# A nanobody against a STAS domain

The surface covered by this nanobody was a largely helical, partly hydrophobic patch, edged with charged side chains, on a STAS domain-containing protein from Paracoccaceae. All structures and binding effects described here came from computer prediction, not laboratory measurement.

Target sequence: MVSGISLPENLDLGGASAFAEQLLGLRGENLGLDASAVQRLSGVGLEVLVAAALQWRADGKALEIIGWSEAALQALETLGASPSELFDEV

Starting nanobody: EVQLQASGGGLVQAGGSLRLSCAASRSLEDFFLMGWYRQAPGKQRELVASIFRGGGPIYPDSVKGRFAISRDNAENTVYLQMNSLKPEDTAVYYCNTVESGLRQFWGQGTQVTVSS

Structure prediction before any mutation:
């Protein structure tokens, strides 16, 4: 696994936009995202993560998200998603 | 397999409204994310609205306040209510669903044309 980066504490409107720009600069290699610091995750934030996962797959690279904080897991459940739905591996 | 049937497009005057429908061949509960995209000639396909299975609709600034995504799980149908339409909203509109493993399904598209 190539070393990864941490997700910001706040993945909502403003934080999600800044993080999306950061991700664009990291394209081209396998990437790990550490979700342990996340305190707020909105639909906008989750959309950024889904879009990134789709982009990495289109690039032929792996994107892995690990260490989901309790707050992030709660937000995923509220949005009707789970980590396994987003990042199941064959 | 999933089939998505988009409908409700047409010709409308600027300032008008349309409601697009996307009927899915499977339960909407199977998809964690559903959405509408559009593509004008010579442009890239862009997100117009999306909604997670649990809610939380998402809109780009260009349509926020004018468009509303919703769904009817009993009818397996996703809707896009488009109000205050502008000529720049002219495009083919596509519905999309995403299921576990990031598998995407796309509808055929429905043309929306907004005249001035």
């Amino acid at each position: 696994m190539v070393s990864g980066i941490s997700l910001p504490e706040n993945l909502d409107l403003g934080g999600a936009s800044a993080f999306a720009e950061q991700l664009l600069g990291l394209r081209g290699e396998n990437l790990g995202l550490d979700a342990s610091a996340v305190q707020r995750l909105s639909g906008v934030g989750l959309e950024v993560l889904v879009a990134a996962a789709l982009q990495w797959r289109a690039d032929g690279k792996a994107l892995e998200i690990i260490g989901w904080s309790e707050a992030a897991l709660q937000a995923l459940e509220t949005l009707g998603a789970s980590p396994s739905e987003l990042f199941d591996e064959v | 397999e999933v089939q998505l049937q988009a409908s409700g497009g047409g010709l409308v005057q600027a300032g008008g409204s349309l409601r697009l429908s996307c009927a899915a061949s499977r339960s909407l509960e199977d998809f964690f994310l559903m959405g509408w995209y559009r593509q004008a000639p010579g442009k890239q396909r862009e997100l117009v609205a999306s909604i997670f299975r649990g809610g939380g609709p998402i809109y780009p600034d260009s349509v926020k306040g004018r468009f509303a995504i919703s769904r009817d799980n009993a009818e397996n149908t996703v809707y896009l209510q488009m109000n205050s339409l502008k000529p720049e909203d002219t495009a083919v509109y596509y519905c999309n669903t995403v299921e576990s493993g990031l598998r995407q399904f796309w509808g055929q598209g429905t043309q929306v044309t907004v005249s001035s």

Residues are numbered sequentially along each chain, without an antibody numbering scheme. At the start, the binder's CDR2 lay across target G43 to E47 and reached target L79 and G80. CDR3 met target A53, L54, R57, E85 and L86, while F32 of CDR1 rested on target V50, E85 and L86. Each mutant was made from, and compared with, the best design so far, called the working design.

## CDR2 and the surrounding loops

When G54V, S100L and R103G were introduced together, predicted binding weakened sharply. Binder G54 had made a backbone hydrogen bond with target L79, binder S100 had rested on target E85, and binder R103 had grazed target R57. The mutant had no reliable placement on the target. Valine may have distorted the CDR2 turn, but the three effects could not be separated.

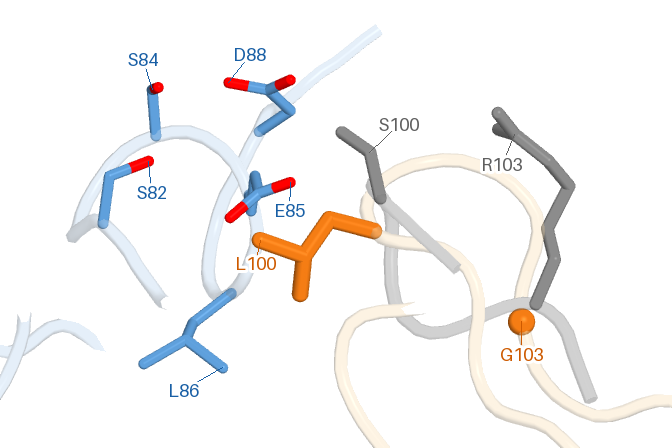
S100L and R103G on the earlier pose near target E85 and L86, with old side chains gray, new ones orange and target residues blue. The close-ups each come from a single predicted structure, whose polar contacts are dashed; some don't hold up in repeat predictions, and the text doesn't count them.

As a result of F52M, predicted affinity fell steeply. The binder's phenylalanine had lain against target G43, L46 and L79, and with methionine no convincing complex emerged. A glycine in a helix leaves a flat opening, which a rigid ring probably covered better than a flexible chain could.

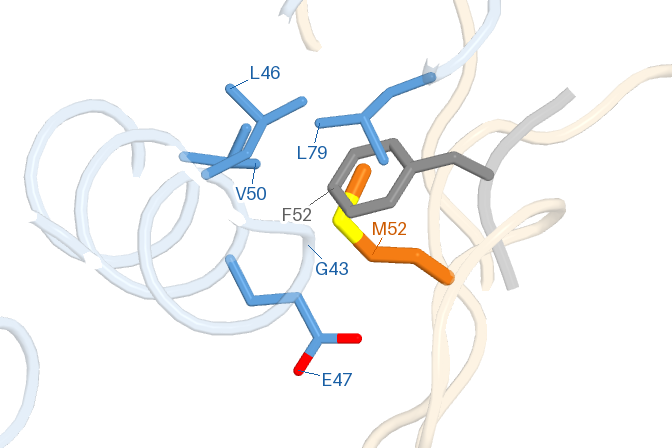
F52M beside target G43, L46 and L79.

What I58V produced in the model was tighter binding. The shorter CDR2 side chain kept its packing on target G43 and V44 but drew back from target E47, which gained a hydrogen bond from binder S50. Removing a methyl group may have freed the carboxylate to meet a polar partner. This mutant became the working design.

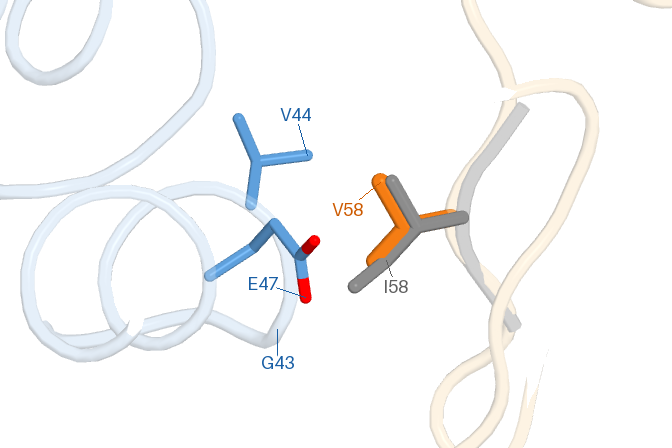
I58V beside target G43, V44 and E47.

Swapping in G54D left a far weaker predicted binder, with no dependable pose. The binder's glycine had brought its backbone close enough to hydrogen-bond with that of target L79. Since the earlier mutant carrying valine here had also fared badly, the likely problem was fitting a side chain into this turn, whatever its charge.

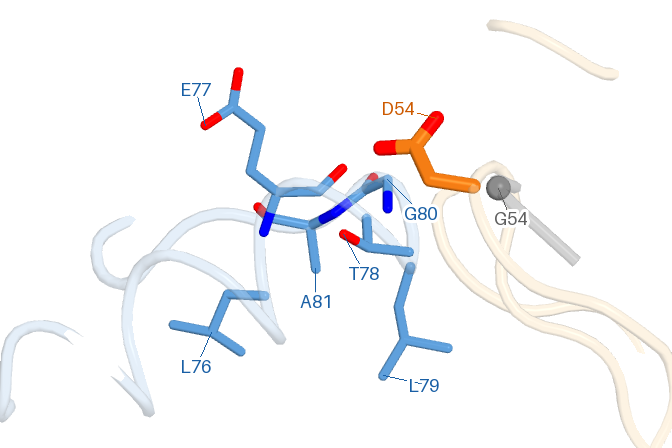
G54D on the earlier pose, near target T78, L79 and G80.

## CDR1 and CDR3

The mutant combining F32V, E99G and S100K looked like a better binder in the prediction. Binder V32 gave up the ring's contact with target V50, kept E85 and L86, and added A81. Binder G99 brushed target L86, where glutamate had made no steady contact, and binder K100 stretched along target E85 to V90.

Binder G101 and L102 also gained backbone hydrogen bonds with target L86, while L102 traded its hydrogen bond to target R57 for packing against it. Replacing an acid and adding a base may have suited this acidic edge of the target, although no mutation could be credited alone. All three were carried forward.

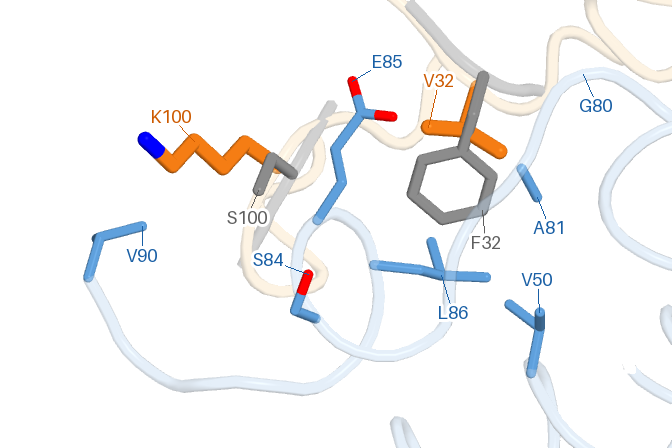
F32V and S100K among target V50, A81, E85, L86 and V90.

Predicted binding after M34S was essentially unchanged. Neither methionine nor serine at this CDR1 position made steady contact with the target, which probably explained the indifference. The working design kept M34.

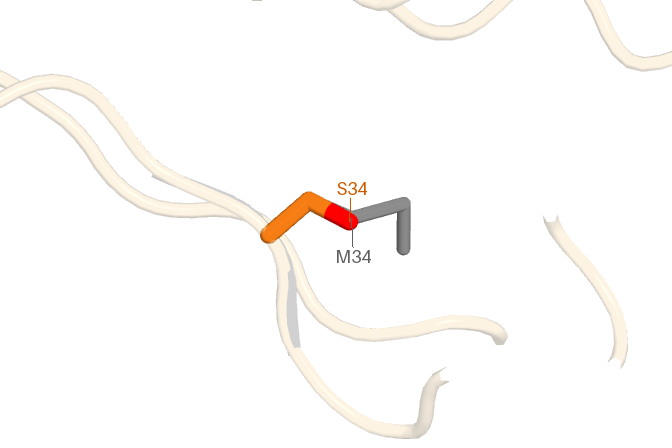
M34S, with no target residue near enough to be drawn.

## The flanks of the patch

When S50I, F52Y and G101K were introduced, predicted binding stayed about the same. Binder I50 replaced serine's hydrogen bond to target E47 with packing. Binder Y52 kept the ring on target G43, L46 and L79 and added hydrogen bonds to the backbone of G43 and to E47. Binder K101 retained its backbone bonds and reached target V90, which binder K100 released. Gains and losses may have cancelled, and none of the mutations was kept.

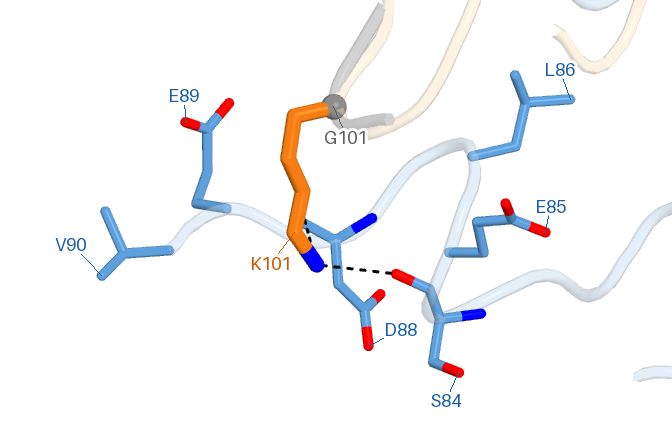
G101K near target E85, L86 and V90.

With F52D and G55A, computed affinity dropped greatly and the complex became uncertain. Aspartate removed the binder's ring from target G43, L46, E47 and L79 and would have put a negative charge near E47. That seemed the likelier cause, though alanine might also have strained CDR2 where binder G55 had skimmed target L79.

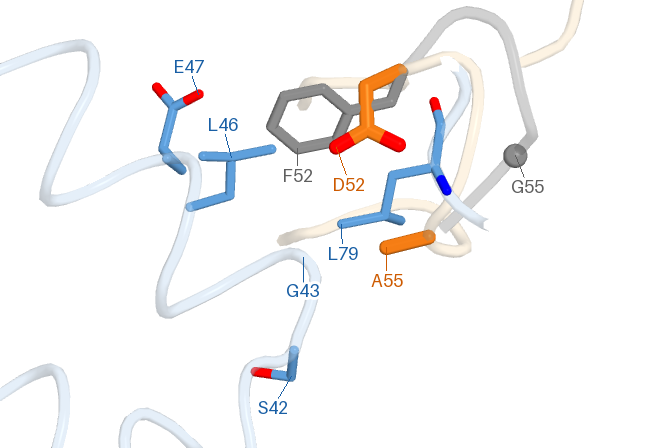
F52D and G55A on the earlier pose, near target G43, L46, E47 and L79.

G101K on its own produced weaker predicted binding. The lysine kept the backbone bonds to target R57, E85 and L86, packed on target E89 and V90, and hydrogen-bonded to the backbone of E89. Elsewhere, however, binder V32, L33 and V58 lost their packing on target E85, V50 and E47, respectively. Reaching outward may have unsettled the rest of the interface, a cost perhaps offset earlier by S50I and F52Y. Glycine was retained.

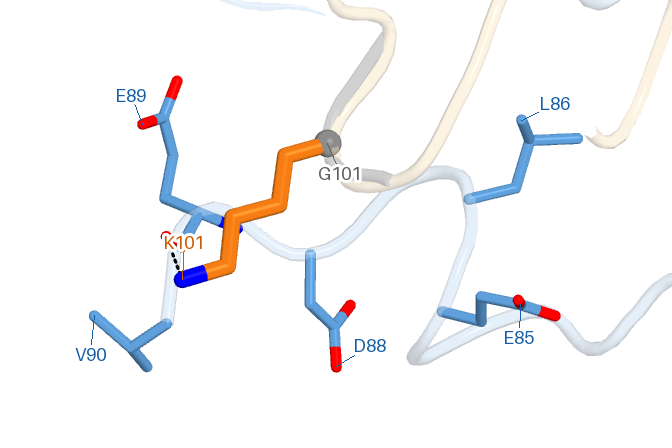
G101K beside target L86, E89 and V90.

Swapping in R53K, G56Y and Q104V left a much poorer predicted binder, whose position could not be established. Binder R53 had formed a salt bridge with target E85 and a hydrogen bond to the backbone of G80, a combination that lysine's single amino group would struggle to match. Tyrosine also added bulk where binder G56 had grazed target G43 and L79, and valine shortened the binder side chain that had reached target L54. Any of these could have contributed.

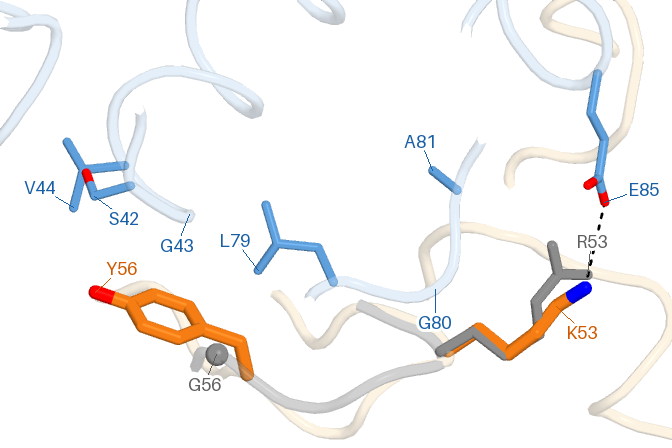
R53K and G56Y near target G43, L79, G80 and E85.

## The base of CDR3 and its neighbors

The G99A mutant looked like a worse binder than the working design in the model. The binder's glycine had lightly touched target L86, whereas alanine made no steady contact. Binder V32 also came away from target A81, and binder L102 from target F87. Even a methyl group may have shifted CDR3, so G99 stayed.

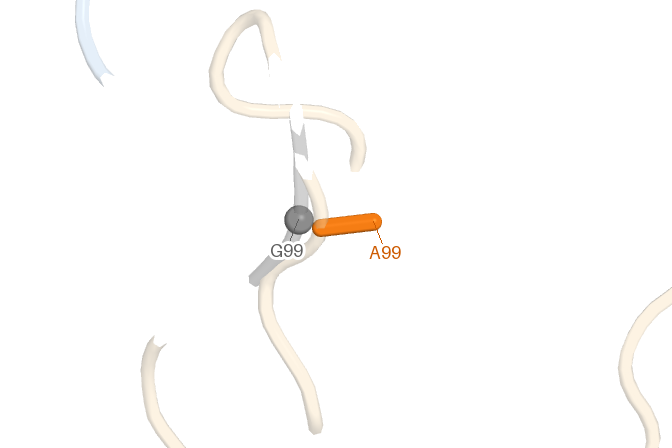
G99A, shown without target residues because none lies close enough.

Predicted binding after G56A and V98I was improved. Binder A56 still grazed target L79 but no longer G43, and binder I98, like the valine before it, only brushed target V50, L54 and L86. Binder L102 gained packing on target V50, while binder L33 lost it, and binder F52 and V58 withdrew from target E47. The extra methyl groups may have steadied the loops, but the contacts gave no clear explanation. Both mutations entered the working design.

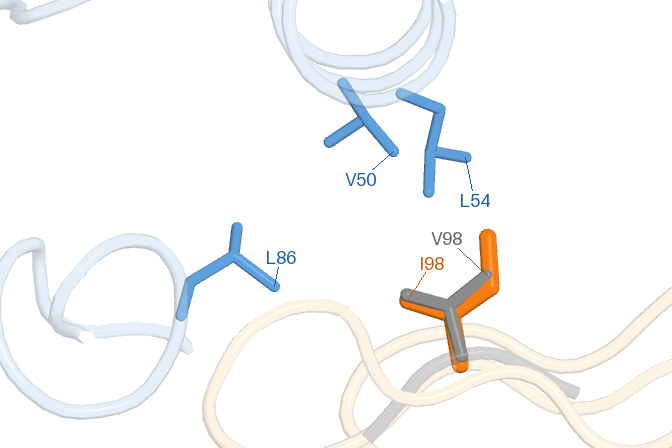
V98I near target V50, L54 and L86.

## Around target V44 and E47

When L33H was introduced, predicted binding weakened. The binder's leucine had only skimmed target E47, while histidine packed against it and made a hydrogen bond. The added contact did not explain the result, though burying polar groups costs them their bonds to water, and the new bond may not have repaid that cost. L33 was kept.

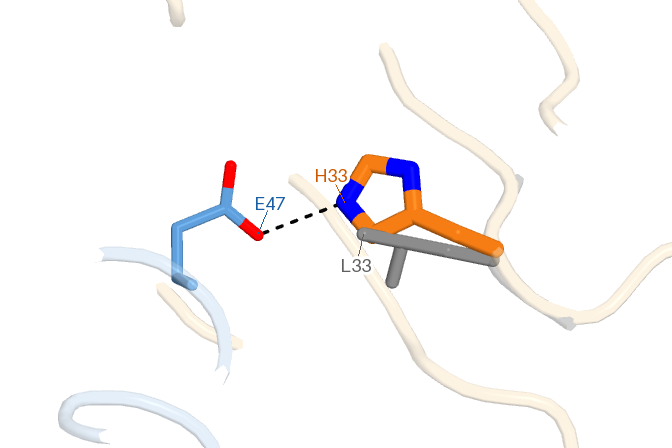
L33H beside target E47.

As a result of V58H, computed affinity decreased. Valine had covered target G43 and V44, but histidine met only V44. Binder L47, in the framework, lost its packing on target E47, as did binder V32 on target E85. New contacts from binder F52 to target E47 and binder R103 to target V90 apparently did not compensate. The polar ring probably fitted less well than a compact aliphatic branch.

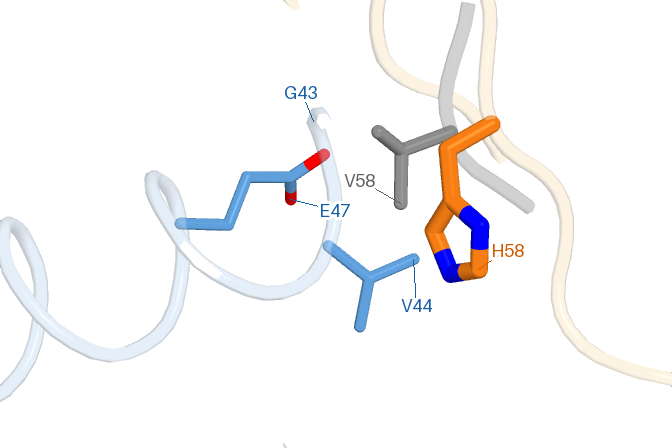
V58H near target G43, V44 and E47.

V58P also produced weaker modelled binding. Proline kept target V44 and left target G43 to the neighboring binder P57. Binder F52 gained packing on target E47 and binder R53 a backbone bond with target L79, but binder L47 and Q104 lost target E47 and L54, respectively. Consecutive prolines may have reshaped the end of CDR2. Valine remained in place.

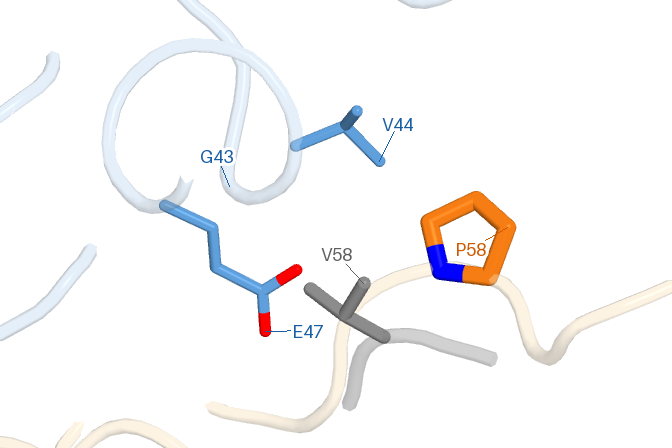
V58P near target G43, V44 and E47.

## CDR3 and the hydrophobic center

Swapping in G101T left a weaker predicted binder. Threonine preserved the backbone bonds to target R57 and E85 but lost the one to L86. Binder K100 slipped off target V90 and binder L102 off target R57, although binder V58 regained target E47. Together with the lysine result, this suggested that the loop sat best with glycine's conformational freedom.

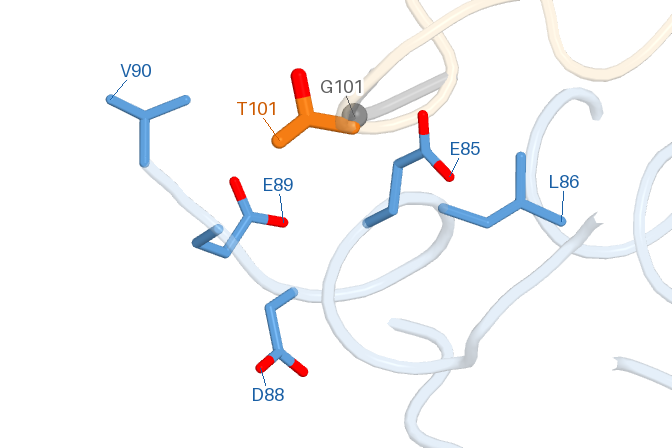
G101T beside target E85, L86 and V90.

The mutant carrying L33G, I98T and L102F looked far worse in the prediction and bound in a different pose. Binder L102 had nestled among target V50, A53, L54, R57, L86 and F87, but F102 lay against target L46, L49, V50 and I65. Binder T98 left the original patch to pack on and hydrogen-bond with target W68, and binder G33 grazed target I65 and I66 instead of E47. The ring may have been too large for the leucine's hollow, though the other mutations also removed hydrophobic bulk.

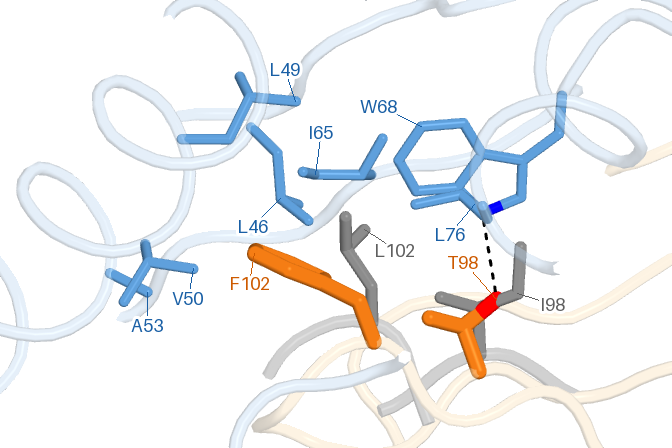
L102F and I98T near target L46, V50, I65 and W68, with the earlier binder overlaid on the mutant's pose.

Predicted binding after V32G, A56G and G101R was greatly reduced. Binder G32 lost valine's packing on target A81, E85 and L86, while the restored binder G56 grazed target G43 as well as L79. Binder R101 reached target E89 but gave up the backbone bond with L86. Binder S50 lost its hydrogen bond to target E47, and binder K100 and L102 their packing on target V90 and R57, respectively. The losses were too widespread to assign to one mutation.

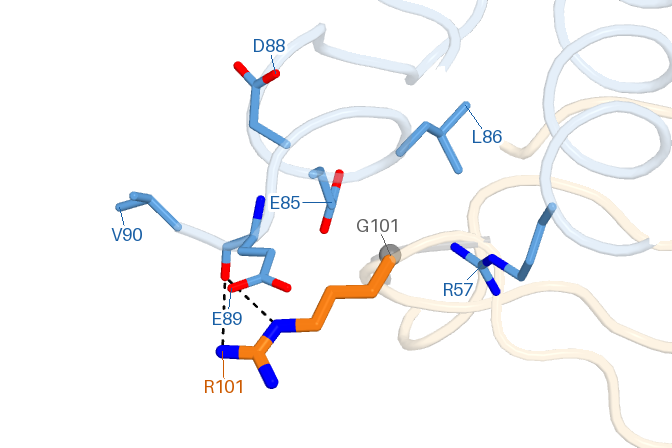
G101R near target R57, E85, L86 and E89.

When S50Y, L102D and Q104F were introduced, predicted binding weakened drastically, and no trustworthy pose remained. Aspartate would have placed a charge in the hydrophobic hollow occupied by binder L102, a plausible main cause. Large rings also replaced binder S50, the hydrogen-bond partner of target E47, and binder Q104, which had rested on target L54. The working design stood.

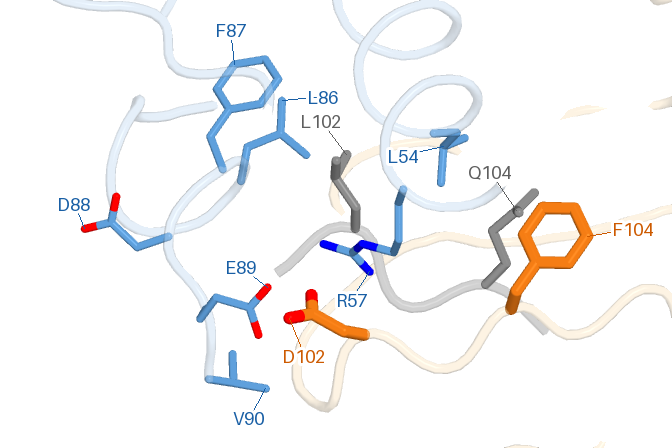
L102D and Q104F on the earlier pose, near target L54, R57, L86 and F87.

## The interface as a whole

The best design carried F32V, G56A, I58V, V98I, E99G and S100K. It was predicted to bind far better than the starting nanobody, with a confidently modelled interface.

Final sequence: EVQLQASGGGLVQAGGSLRLSCAASRSLEDFVLMGWYRQAPGKQRELVASIFRGGAPVYPDSVKGRFAISRDNAENTVYLQMNSLKPEDTAVYYCNTIGKGLRQFWGQGTQVTVSS

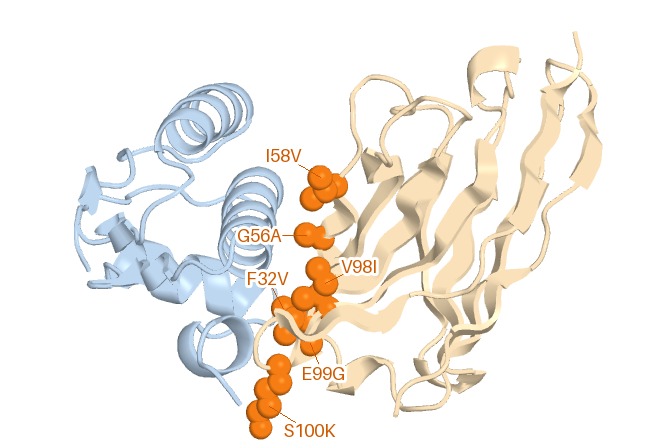
The final complex, with the target pale blue, the binder pale orange and side chains that differ from the start as orange spheres.

The predictions favored two hydrophobic anchors on the binder: an aromatic ring at position 52 over target G43, L46 and L79, and leucine at 102 among target V50, A53, L54, L86 and F87, although the latter was only varied alongside other mutations. Compact valines suited binder position 58, against target G43 and V44, and position 32, against target A81, E85 and L86. At the rim, the best design paired binder R53 with target G80 and E85, binder S50 with target E47, binder K100 with target E85 and V90, and binder Q104 with target L54.

The predictions also favored glycine at binder positions 54 and 101, where backbone met backbone, and at 99, where it may have shaped CDR3. They argued against side chains at these glycines, non-aromatic residues at 52, histidine at 33 or 58, proline at 58 and, less certainly, an acid in either anchor. On this target, an extra contact at the edge was no guarantee of better predicted binding, and preserving the fit of the anchors and loop backbones appeared to matter more.